Client: My problem is a surface of mixed chemistry. Acidic, basic and greasy residues sit close together on it, so a side chain that suits one neighbour may offend the next. The target is the immunity protein 50 of a polymorphic toxin system from an unclassified Acidovorax, and the binder is a small helical protein of 66 residues. Everything we discuss, structures and outcomes alike, is computed: these are forecasts of how binding shifts, and no one has measured it.
Target sequence: MQASNFLLQSGIYLVAGNAQLDLHNDYDFVSVEFNVAVQAVDLRWQRSSSTRVSKDLPLCVSLKFEDVTHFEAIPGDPSFPKSESLCLSSFGYCTNDEWGKSQFWVEKEPEQDWGWSFQFQSKQEFRIRGAKAKVEFKH
Starting binder: GYLEQLRKAIEVARELGADEYVKFLERFEKKMLENPGDPEVDKEWDEILVMFNKYLVRRHGNFKIN

Structure prediction before any mutation:
């Protein structure tokens, strides 16, 4: 899946133009949407309200996936605090159907046939394959 | 020890009003008391402590449990 305007780095960073955003420490996950009619997935984060986090960072981050051919949403462990489903632990790529065991990340553009996995502290996970991904920011 | 760390974490979670974390940590206290010295439970506690310390930093600033 080709990322048109961003890179994911070191399992937690989103890099786009001049911005490097720490999706693990500085952002809280808000929502996932799957639009069946257009085969699209939207992952949304909001900047943490903690006083530790700079107000100069974008208020919202959306990762938008197009021409999705695989989407799987695995709920978090219900015994965990619900707030841990808002905390991205890491992302990774998968080159086969062995999600969760063969995941990796590289400091380069992903190959077209790689799947993407987003793993949360609660064990919540989203697994996505498609044609393209892009990021959008909102202040 | 580990039980003392866990009990401190519960106290901190209560003071912060983190009710779901209090419930989660109290449930784990019962598991630790029912399985004294179990290395798998001790390893699980190490992971929970890392998670809780990250929660404290992210939501409440520079707190730590030692």
């Amino acid at each position: 899946m080709q990322a048109s305007n961003f890179l994911l780095q070191s399992g937690i960073y989103l890099v786009a133009g001049n911005a490097q955003l720490d999706l693990h420490n500085d952002y809280d996950f808000v929502s996932v949407e799957f639009n069946v009619a257009v085969q699209a997935v939207d992952l949304r984060w909001q900047r943490s309200s903690s006083t530790r986090v700079s107000k100069d960072l974008p208020l919202c981050v959306s990762l938008k996936f197009e021409d999705v051919t695989h989407f799987e949403a695995i709920p978090g462990d219900p015994s965990f605090p619900k707030s841990e489903s808002l905390c991205l632990s890491s992302f990774g790529y998968c080159t086969n159907d062995e999600w969760g065991k063969s995941q990796f990340w590289v400091e380069k553009e992903p190959e077209q046939d790689w799947g993407w996995s987003f793993q949360f502290q609660s064990k919540q996970e989203f697994r996505i394959r498609g044609a393209k991904a892009k990021v959008e920011f909102k202040h | 020890g580990y039980l003392e760390q866990l009990r401190k974490a519960i106290e901190v979670a209560r003071e912060l009003g983190a009710d779901e974390y209090v419930k989660f940590l109290e449930r784990f206290e019962k598991k630790m008391l029912e399985n004294p010295g179990d290395p798998e439970v001790d390893k699980e506690w190490d992971e929970i402590l890392v998670m809780f310390n990250k929660y404290l930093v992210r939501r409440h600033g520079n707190f730590k449990i030692n």
Each candidate is built on the best design so far and compared with it. The first makes four changes: Y to W at position 21 in helix 2, and Y to N at 55, R to W at 58 and R to Q at 59 in helix 3. How does it do?

Consultant: It is predicted to bind worse, so the start stays the best design so far. Neither the start nor this candidate has a reliable modelled complex, so there are no contacts to compare. The changes remove two positive charges and two tyrosines, but nothing shows which loss matters.

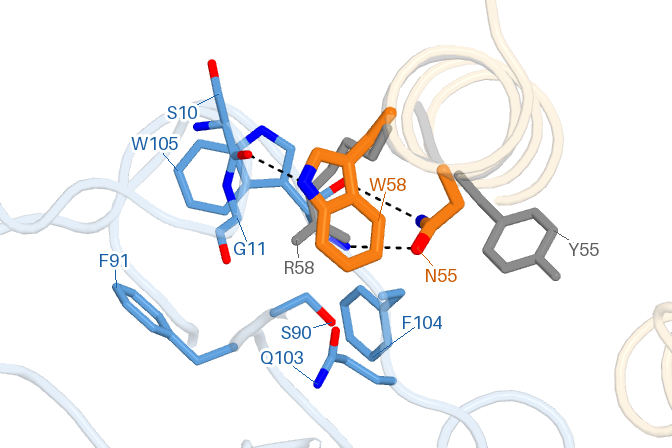
Candidate with R to W at position 58 and Y to N at position 55, the old binder superposed on the new pose, near target residues F91, F104 and W105; old side chains are gray, new ones orange and target residues blue. Each close-up shows one of several predicted models, with close polar atoms joined by dashes; some don't hold up in repeat predictions, and the text doesn't count them.

Client: What about one change in helix 3, K to D at position 54?

Consultant: The predicted effect is positive, and D54 is carried forward. The start gave no trustworthy contacts for K54, but the new model is clear enough to show the binder's D54 hydrogen-bonding to the target's H24. A likely reason is that an acid suits a histidine better than a lysine does, since histidine can itself carry positive charge.

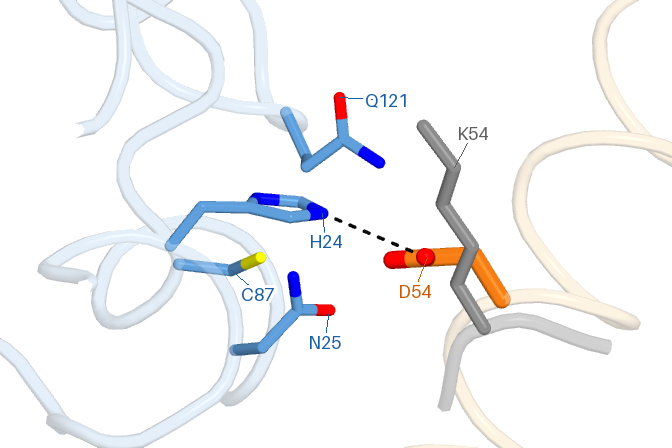
K to D at position 54, with target residues H24, N25, C87 and Q121.

Client: Now take E to F at 20 and Y to F at 21, both in helix 2, with M to L at 51 and R to T at 58 in helix 3.

Consultant: That candidate is predicted to bind far worse, and the best design so far is unchanged. Before the changes, the binder's E20 lies against the target's P81 and K82 and hydrogen-bonds to K82's backbone. Y21 touches P81 and hydrogen-bonds to E84, while M51 covers F80 and E84. R58 does the most: its side chain reaches H24's backbone and forms a salt bridge with D28, it rests on C87, and its own backbone bonds to R52, though its charge sits near that arginine's. Afterwards no dependable complex remains. Threonine has no charge to offer D28, which probably hurts, but four changes came together.

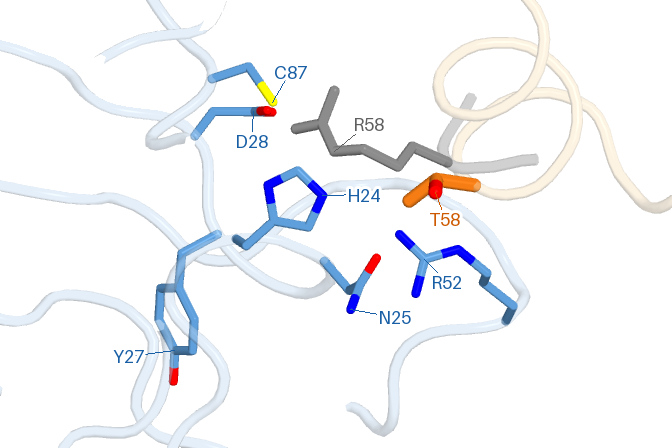
R to T at position 58, superposed on the earlier design's pose, with target residues H24, D28, R52 and C87.

Client: And E to R at 20 and F to L at 24 in helix 2, with M to S at 51 and Y to H at 55 in helix 3?

Consultant: The predicted effect is strongly negative, so nothing is kept. The binder's F24 had been nestled against the target's S79, F80 and P81, next to E20's contacts with P81 and K82. M51 sat on F80 and E84, and Y55 only grazed S83 and E84. None of these contacts can be placed with confidence in the new model. One plausible problem is arginine at 20, which brings positive charge towards K82, but the blame can't be divided.

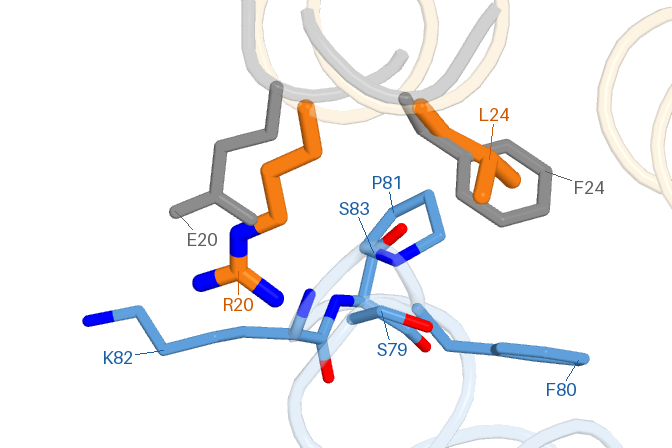
E to R at position 20 and F to L at position 24, superposed on the earlier design's pose, with target residues S79, F80, P81 and K82.

Client: The next candidate has Y to M at 21 and R to Q at 27 in helix 2, and D to T at 54 and R to Q at 58 in helix 3.

Consultant: It is predicted to bind far worse, and the best design so far stands. At stake were Y21's hydrogen bond to the target's E84, the bond from R27's side chain to S79's backbone, D54's bond to H24, and R58's cluster around H24, D28, R52 and C87. The model no longer supports any of them. The candidate loses charge at three positions, which may well weaken its hold on a charged surface, but the changes can't be separated.

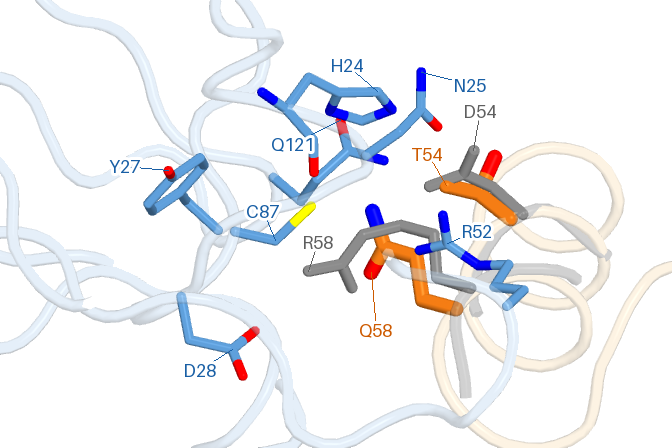
R to Q at position 58 and D to T at position 54, superposed on the earlier design's pose, with target residues H24, D28, R52 and Q121.

Client: What if R27 in helix 2 changes alone, R to N?

Consultant: The predicted effect is roughly neutral, so the change isn't adopted. The binder's R27 used its side chain to hydrogen-bond to the backbone of the target's S79, and the shorter N27 makes no lasting contact. That bond therefore seems to contribute little.

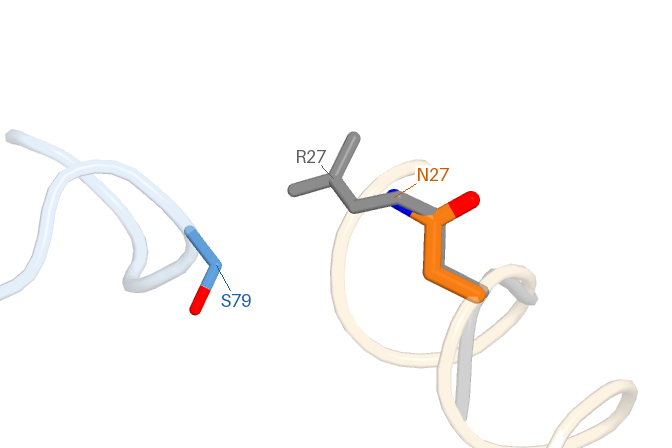
R to N at position 27, with target residue S79.

Client: And M to L at position 51 in helix 3, also alone?

Consultant: This candidate is predicted to bind worse, and M51 stays. The contacts don't say why: L51 still covers the target's F80 and E84, and even adds Q121.

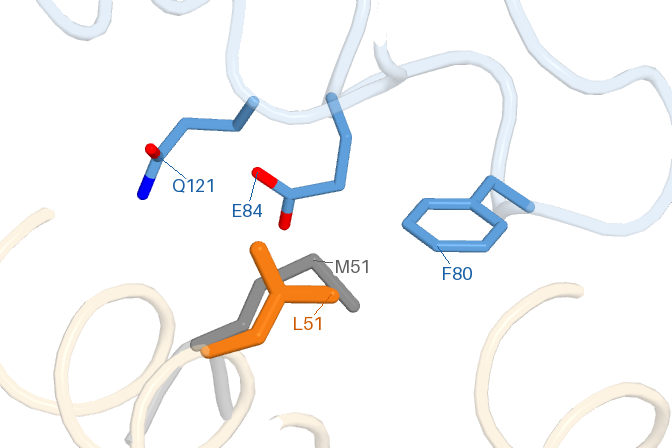
M to L at position 51, with target residues F80, E84 and Q121.

Client: Let me stay in helix 3: M to W at 51, Y to R at 55 and R to N at 59.

Consultant: The predicted effect is negative, and large, so the best design so far is kept. M51 had its place on the target's F80 and E84, while Y55 lightly met S83 and E84, and R59 did the same with D28. The new model gives no reliable placement. Tryptophan is much bulkier than methionine and may not fit there, though the other two changes could share the fault.

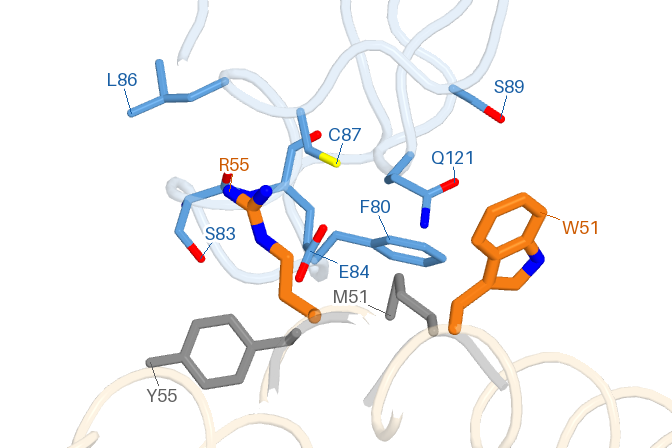
M to W at position 51 and Y to R at position 55, superposed on the earlier design's pose, with target residues F80, S83, E84 and Q121.

Client: Same helix, with Y to L at 55, V to I at 57 and R to E at 58?

Consultant: Far worse binding is predicted, and none of it is carried forward. Y55 and V57 made only slight contact, with the target's S83 and E84 and with R52 respectively, whereas R58 held D28 through a salt bridge. Glutamate reverses that charge and would probably repel D28. The interface is no longer resolved, so this is an inference about one change among three.

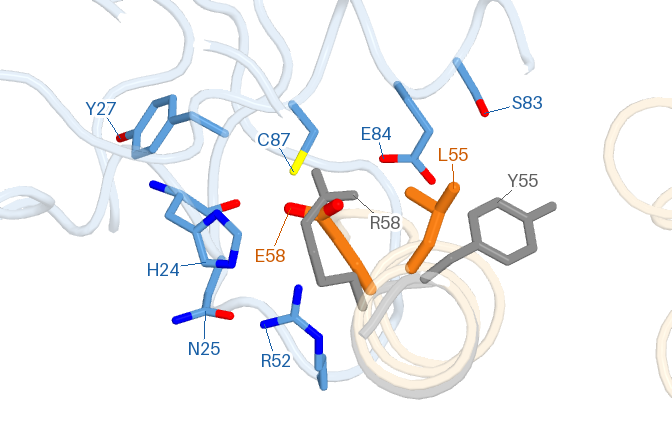
R to E at position 58 and Y to L at position 55, superposed on the earlier design's pose, with target residues H24, R52, S83 and E84.

Client: Then V to L at 57, R to L at 58 and R to Q at 59, again in helix 3?

Consultant: The predicted effect is strongly negative, and the best design so far holds. R58's salt bridge with the target's D28 and its contacts at H24, R52 and C87 are lost from view, as are the faint touches of V57 on R52 and R59 on D28. Leucine could still sit against C87, but it can't pair with an acid, a likely part of the cost.

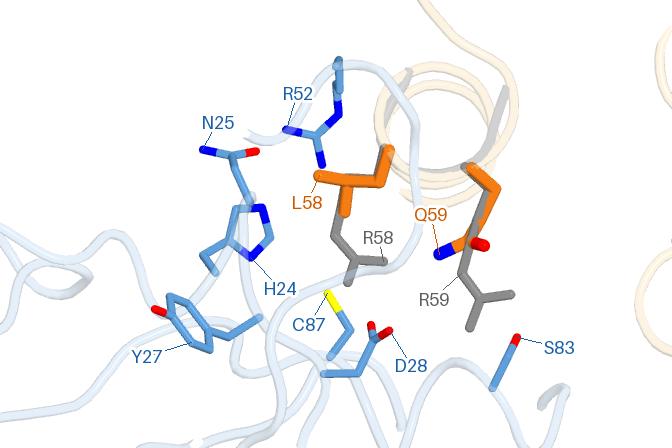
R to L at position 58 and R to Q at position 59, superposed on the earlier design's pose, with target residues H24, D28, R52 and C87.

Client: How about E to D at 20 in helix 2, with M to I at 51 and R to F at 58 in helix 3?

Consultant: It is predicted to bind far worse, so all three are dropped. E20's contacts with the target's P81 and K82, M51's with F80 and E84, and R58's whole cluster give way to a model too uncertain to read. Phenylalanine brings bulk but no charge for D28, which may matter. The share due to E20 or M51 is unknown.

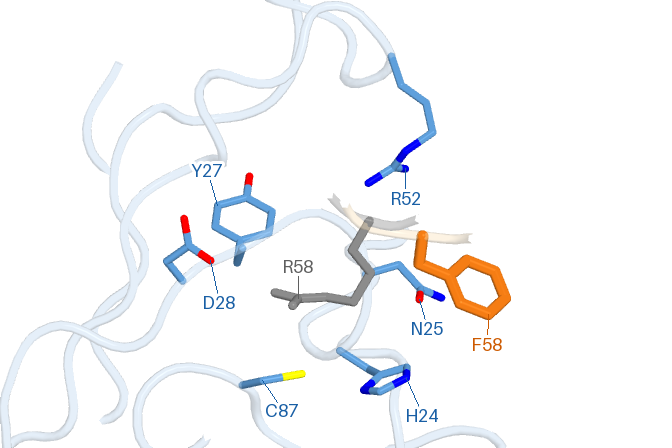
R to F at position 58, with target residues H24, D28, R52 and C87.

Client: Now a loop position: G to P at 61.

Consultant: The predicted effect is about nil, and G61 remains. Glycine had no steady contact with the target, while P61 rests against R52. That extra contact appears to bring no real gain.

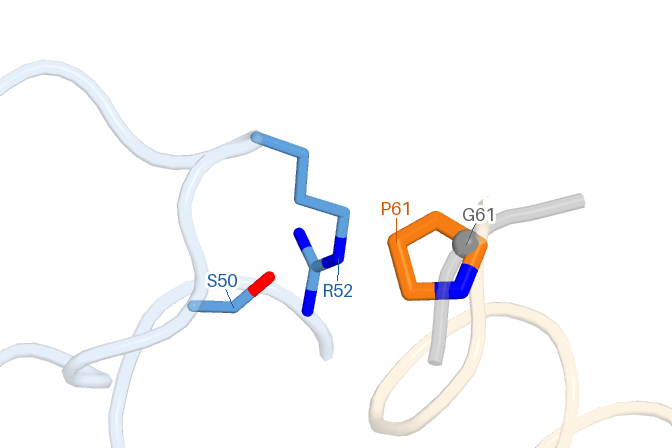
G to P at position 61, with target residues S50 and R52.

Client: Next, E to D at 20 and V to T at 22 in helix 2, with E to S at 47 and V to Y at 57 in helix 3.

Consultant: This candidate is predicted to bind better, and all four changes are carried forward. D20 keeps its place on the target's P81 and hydrogen-bonds to S83's side chain and to the backbones of K82 and S83. V57 had only brushed R52, but Y57 lies against it and bonds to it through its own backbone. R58 also gains contact with H24. Positions 22 and 47 touch nothing steadily before or after. The broad aromatic ring of tyrosine probably suits an arginine, but the gain belongs to the set.

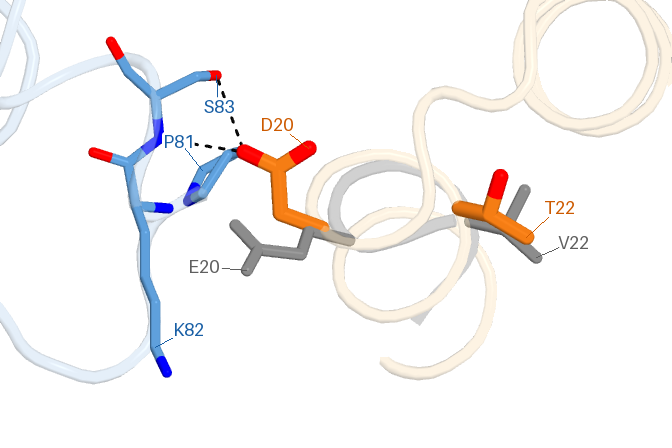
E to D at position 20 and V to T at position 22, with target residues P81, K82 and S83.

Client: On this new background, what does M to L at position 51 do?

Consultant: The predicted effect is negative, and M51 is retained. L51 again covers the target's F80 and E84 and adds Q121, and the binder's D54 gains a hydrogen bond to Q121. By contacts alone it should look no poorer, so the reason stays open.

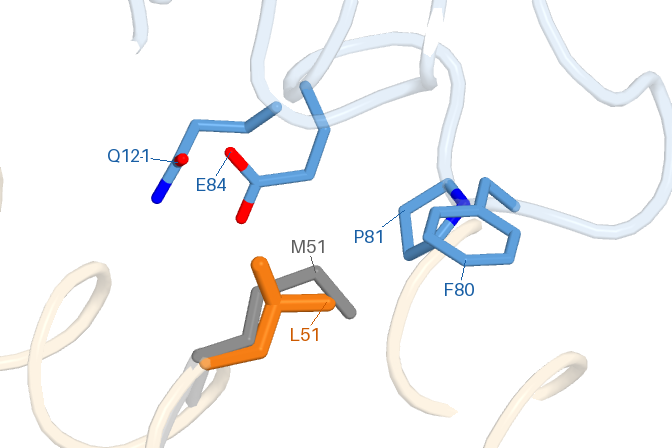
M to L at position 51, with target residues F80, P81, E84 and Q121.

Client: And Y to H at 55, R to E at 58 and R to L at 59, all in helix 3?

Consultant: Far worse binding is predicted, and the best design so far is unchanged. In this background R58 pairs with the target's E84 rather than D28, lies against H24, N25 and C87, and bonds to R52 through its backbone. Y55 and R59 make only marginal contact, with S83 and E84 and with S50. No interface can be trusted after the changes. Glutamate at 58 would set like charges against each other at E84, a probable but not isolated cause.

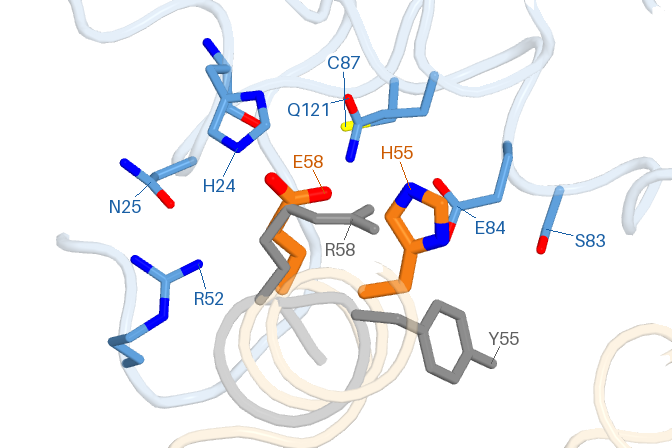
R to E at position 58 and Y to H at position 55, superposed on the earlier design's pose, with target residues H24, R52, E84 and C87.

Client: Try D to N at 20 in helix 2, Y to M at 55 in helix 3 and G to N at 61 in the loop.

Consultant: The predicted effect is strongly negative, and nothing is kept. D20 had bonded to the target's S83 and to the backbones of K82 and S83, Y55 had made slight contact with S83 and E84, and G61 had none that lasted. The new model offers no firm contacts. Asparagine is close in size to aspartate but lacks its charge, which may count beside K82. The other two changes cloud the point.

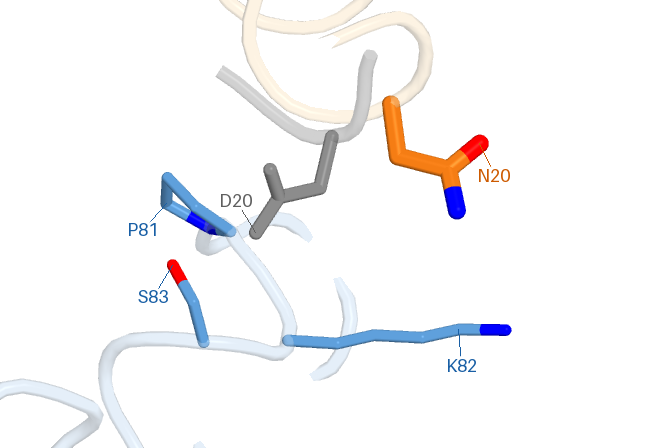
D to N at position 20, superposed on the earlier design's pose, with target residues P81, K82 and S83.

Client: What of Y to F at 57, R to K at 58 and R to K at 59 in helix 3?

Consultant: It is predicted to bind worse, so the best design so far stays. F57 keeps both of Y57's contacts with the target's R52. K58 and K59 each form a salt bridge with D28, and K58 also reaches the backbones of H24 and Y27. But R58's salt bridge with E84 and its contact with C87 are gone, and so is D54's hydrogen bond to H24. Those losses may outweigh the new charge pairs, though the contacts don't settle it.

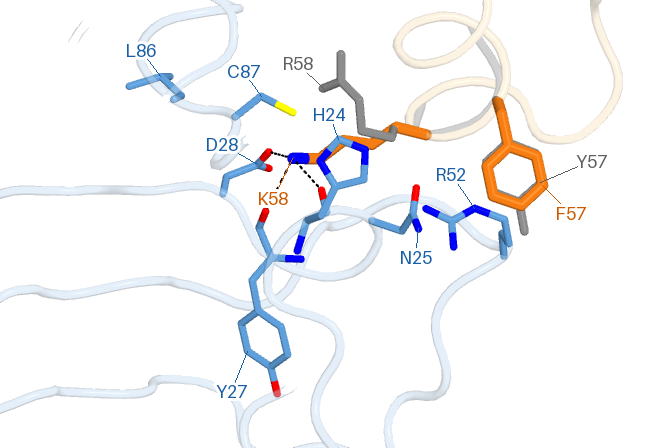
R to K at position 58 and Y to F at position 57, with target residues H24, D28, R52 and C87.

Client: And F to M at 28 in helix 2, R to Y at 59 in helix 3 and N to D at 62 in the loop?

Consultant: The predicted effect is positive, and the three changes are carried forward. R59 had only skimmed the target's S50, whereas Y59 hydrogen-bonds to D28 and lies against it. R58 loses its contact with H24. Positions 28 and 62 have no steady contact in either model. Tyrosine offers both a polar group and a broad surface, which plausibly helps at D28, but the changes weren't tested apart.

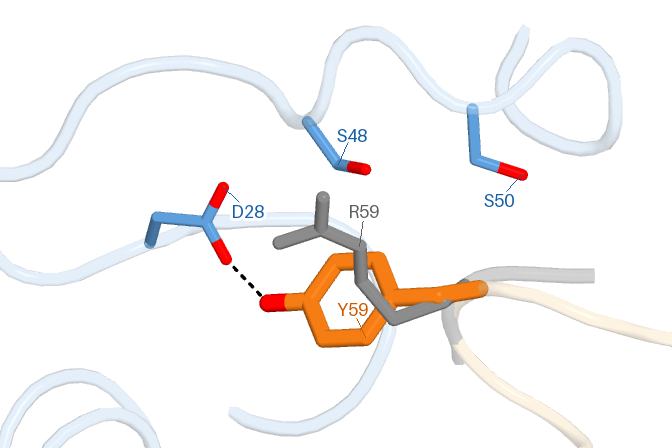
R to Y at position 59, with target residues D28, S48 and S50.

Client: So which design is the overall best, and how does it hold the target?

Consultant: The overall best is the one just described, predicted to bind far better than the start, with a confidently modelled interface.
Final binder: GYLEQLRKAIEVARELGADDYTKFLERMEKKMLENPGDPEVDKEWDSILVMFNDYLYRYHGDFKIN
In helix 2, D20, Y21 and F24 cover the target's loop from S79 to P81 and the start of the helix after it, with Y21 hydrogen-bonded to E84 and R27 to S79's backbone. In helix 3, M51 sits on F80 and E84, D54 bonds to H24 and Q121, and Y57 lies against R52. R58 pairs with E84, and Y59 bonds to D28.

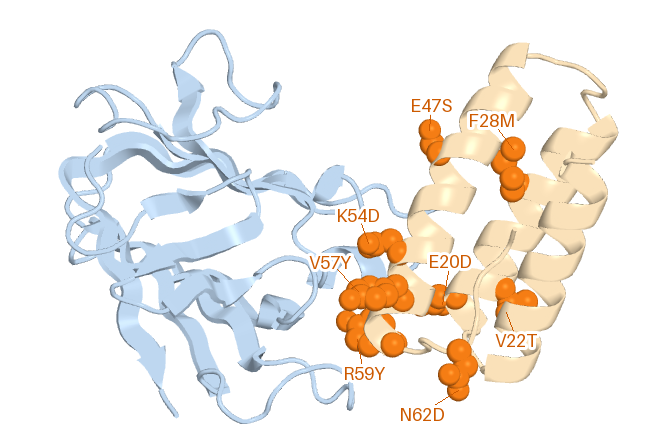
The whole final complex, target pale blue and binder pale orange, with the side chains that differ from the start as orange spheres.

Client: What, then, does this target want from a binder?

Consultant: The predictions favor an acid at 54, facing H24; that change helped alone. They favor methionine at 51 over leucine, which was worse in both backgrounds for reasons the contacts don't reveal. Serine, tryptophan and isoleucine there appeared only in failing sets.

Arginine at 58 looks central, since it can pair with D28 or E84. Every replacement came in a set predicted to be worse, including lysine, which keeps the charge. None was tested alone, so that is a strong suspicion rather than proof.

At 20, a short acid beside K82 and S83 is favored: aspartate is in the best design, though it also appeared in one failing set, and arginine, phenylalanine and asparagine appeared only in failing ones. Tyrosines at 57, against R52, and 59, against D28, each arrived with a predicted gain, but in company. Keeping Y21 and F24 around F80, P81 and E84 also seems prudent, as their replacements were seen only in failing groups. The same holds for Y55, despite its slight contacts.

Positions 27 and 61 look more forgiving: asparagine at 27 and proline at 61 each made little difference alone. What the predictions advise against is removing or reversing the charge at 58, putting positive charge at 20 near K82, and assuming that an added contact means better binding.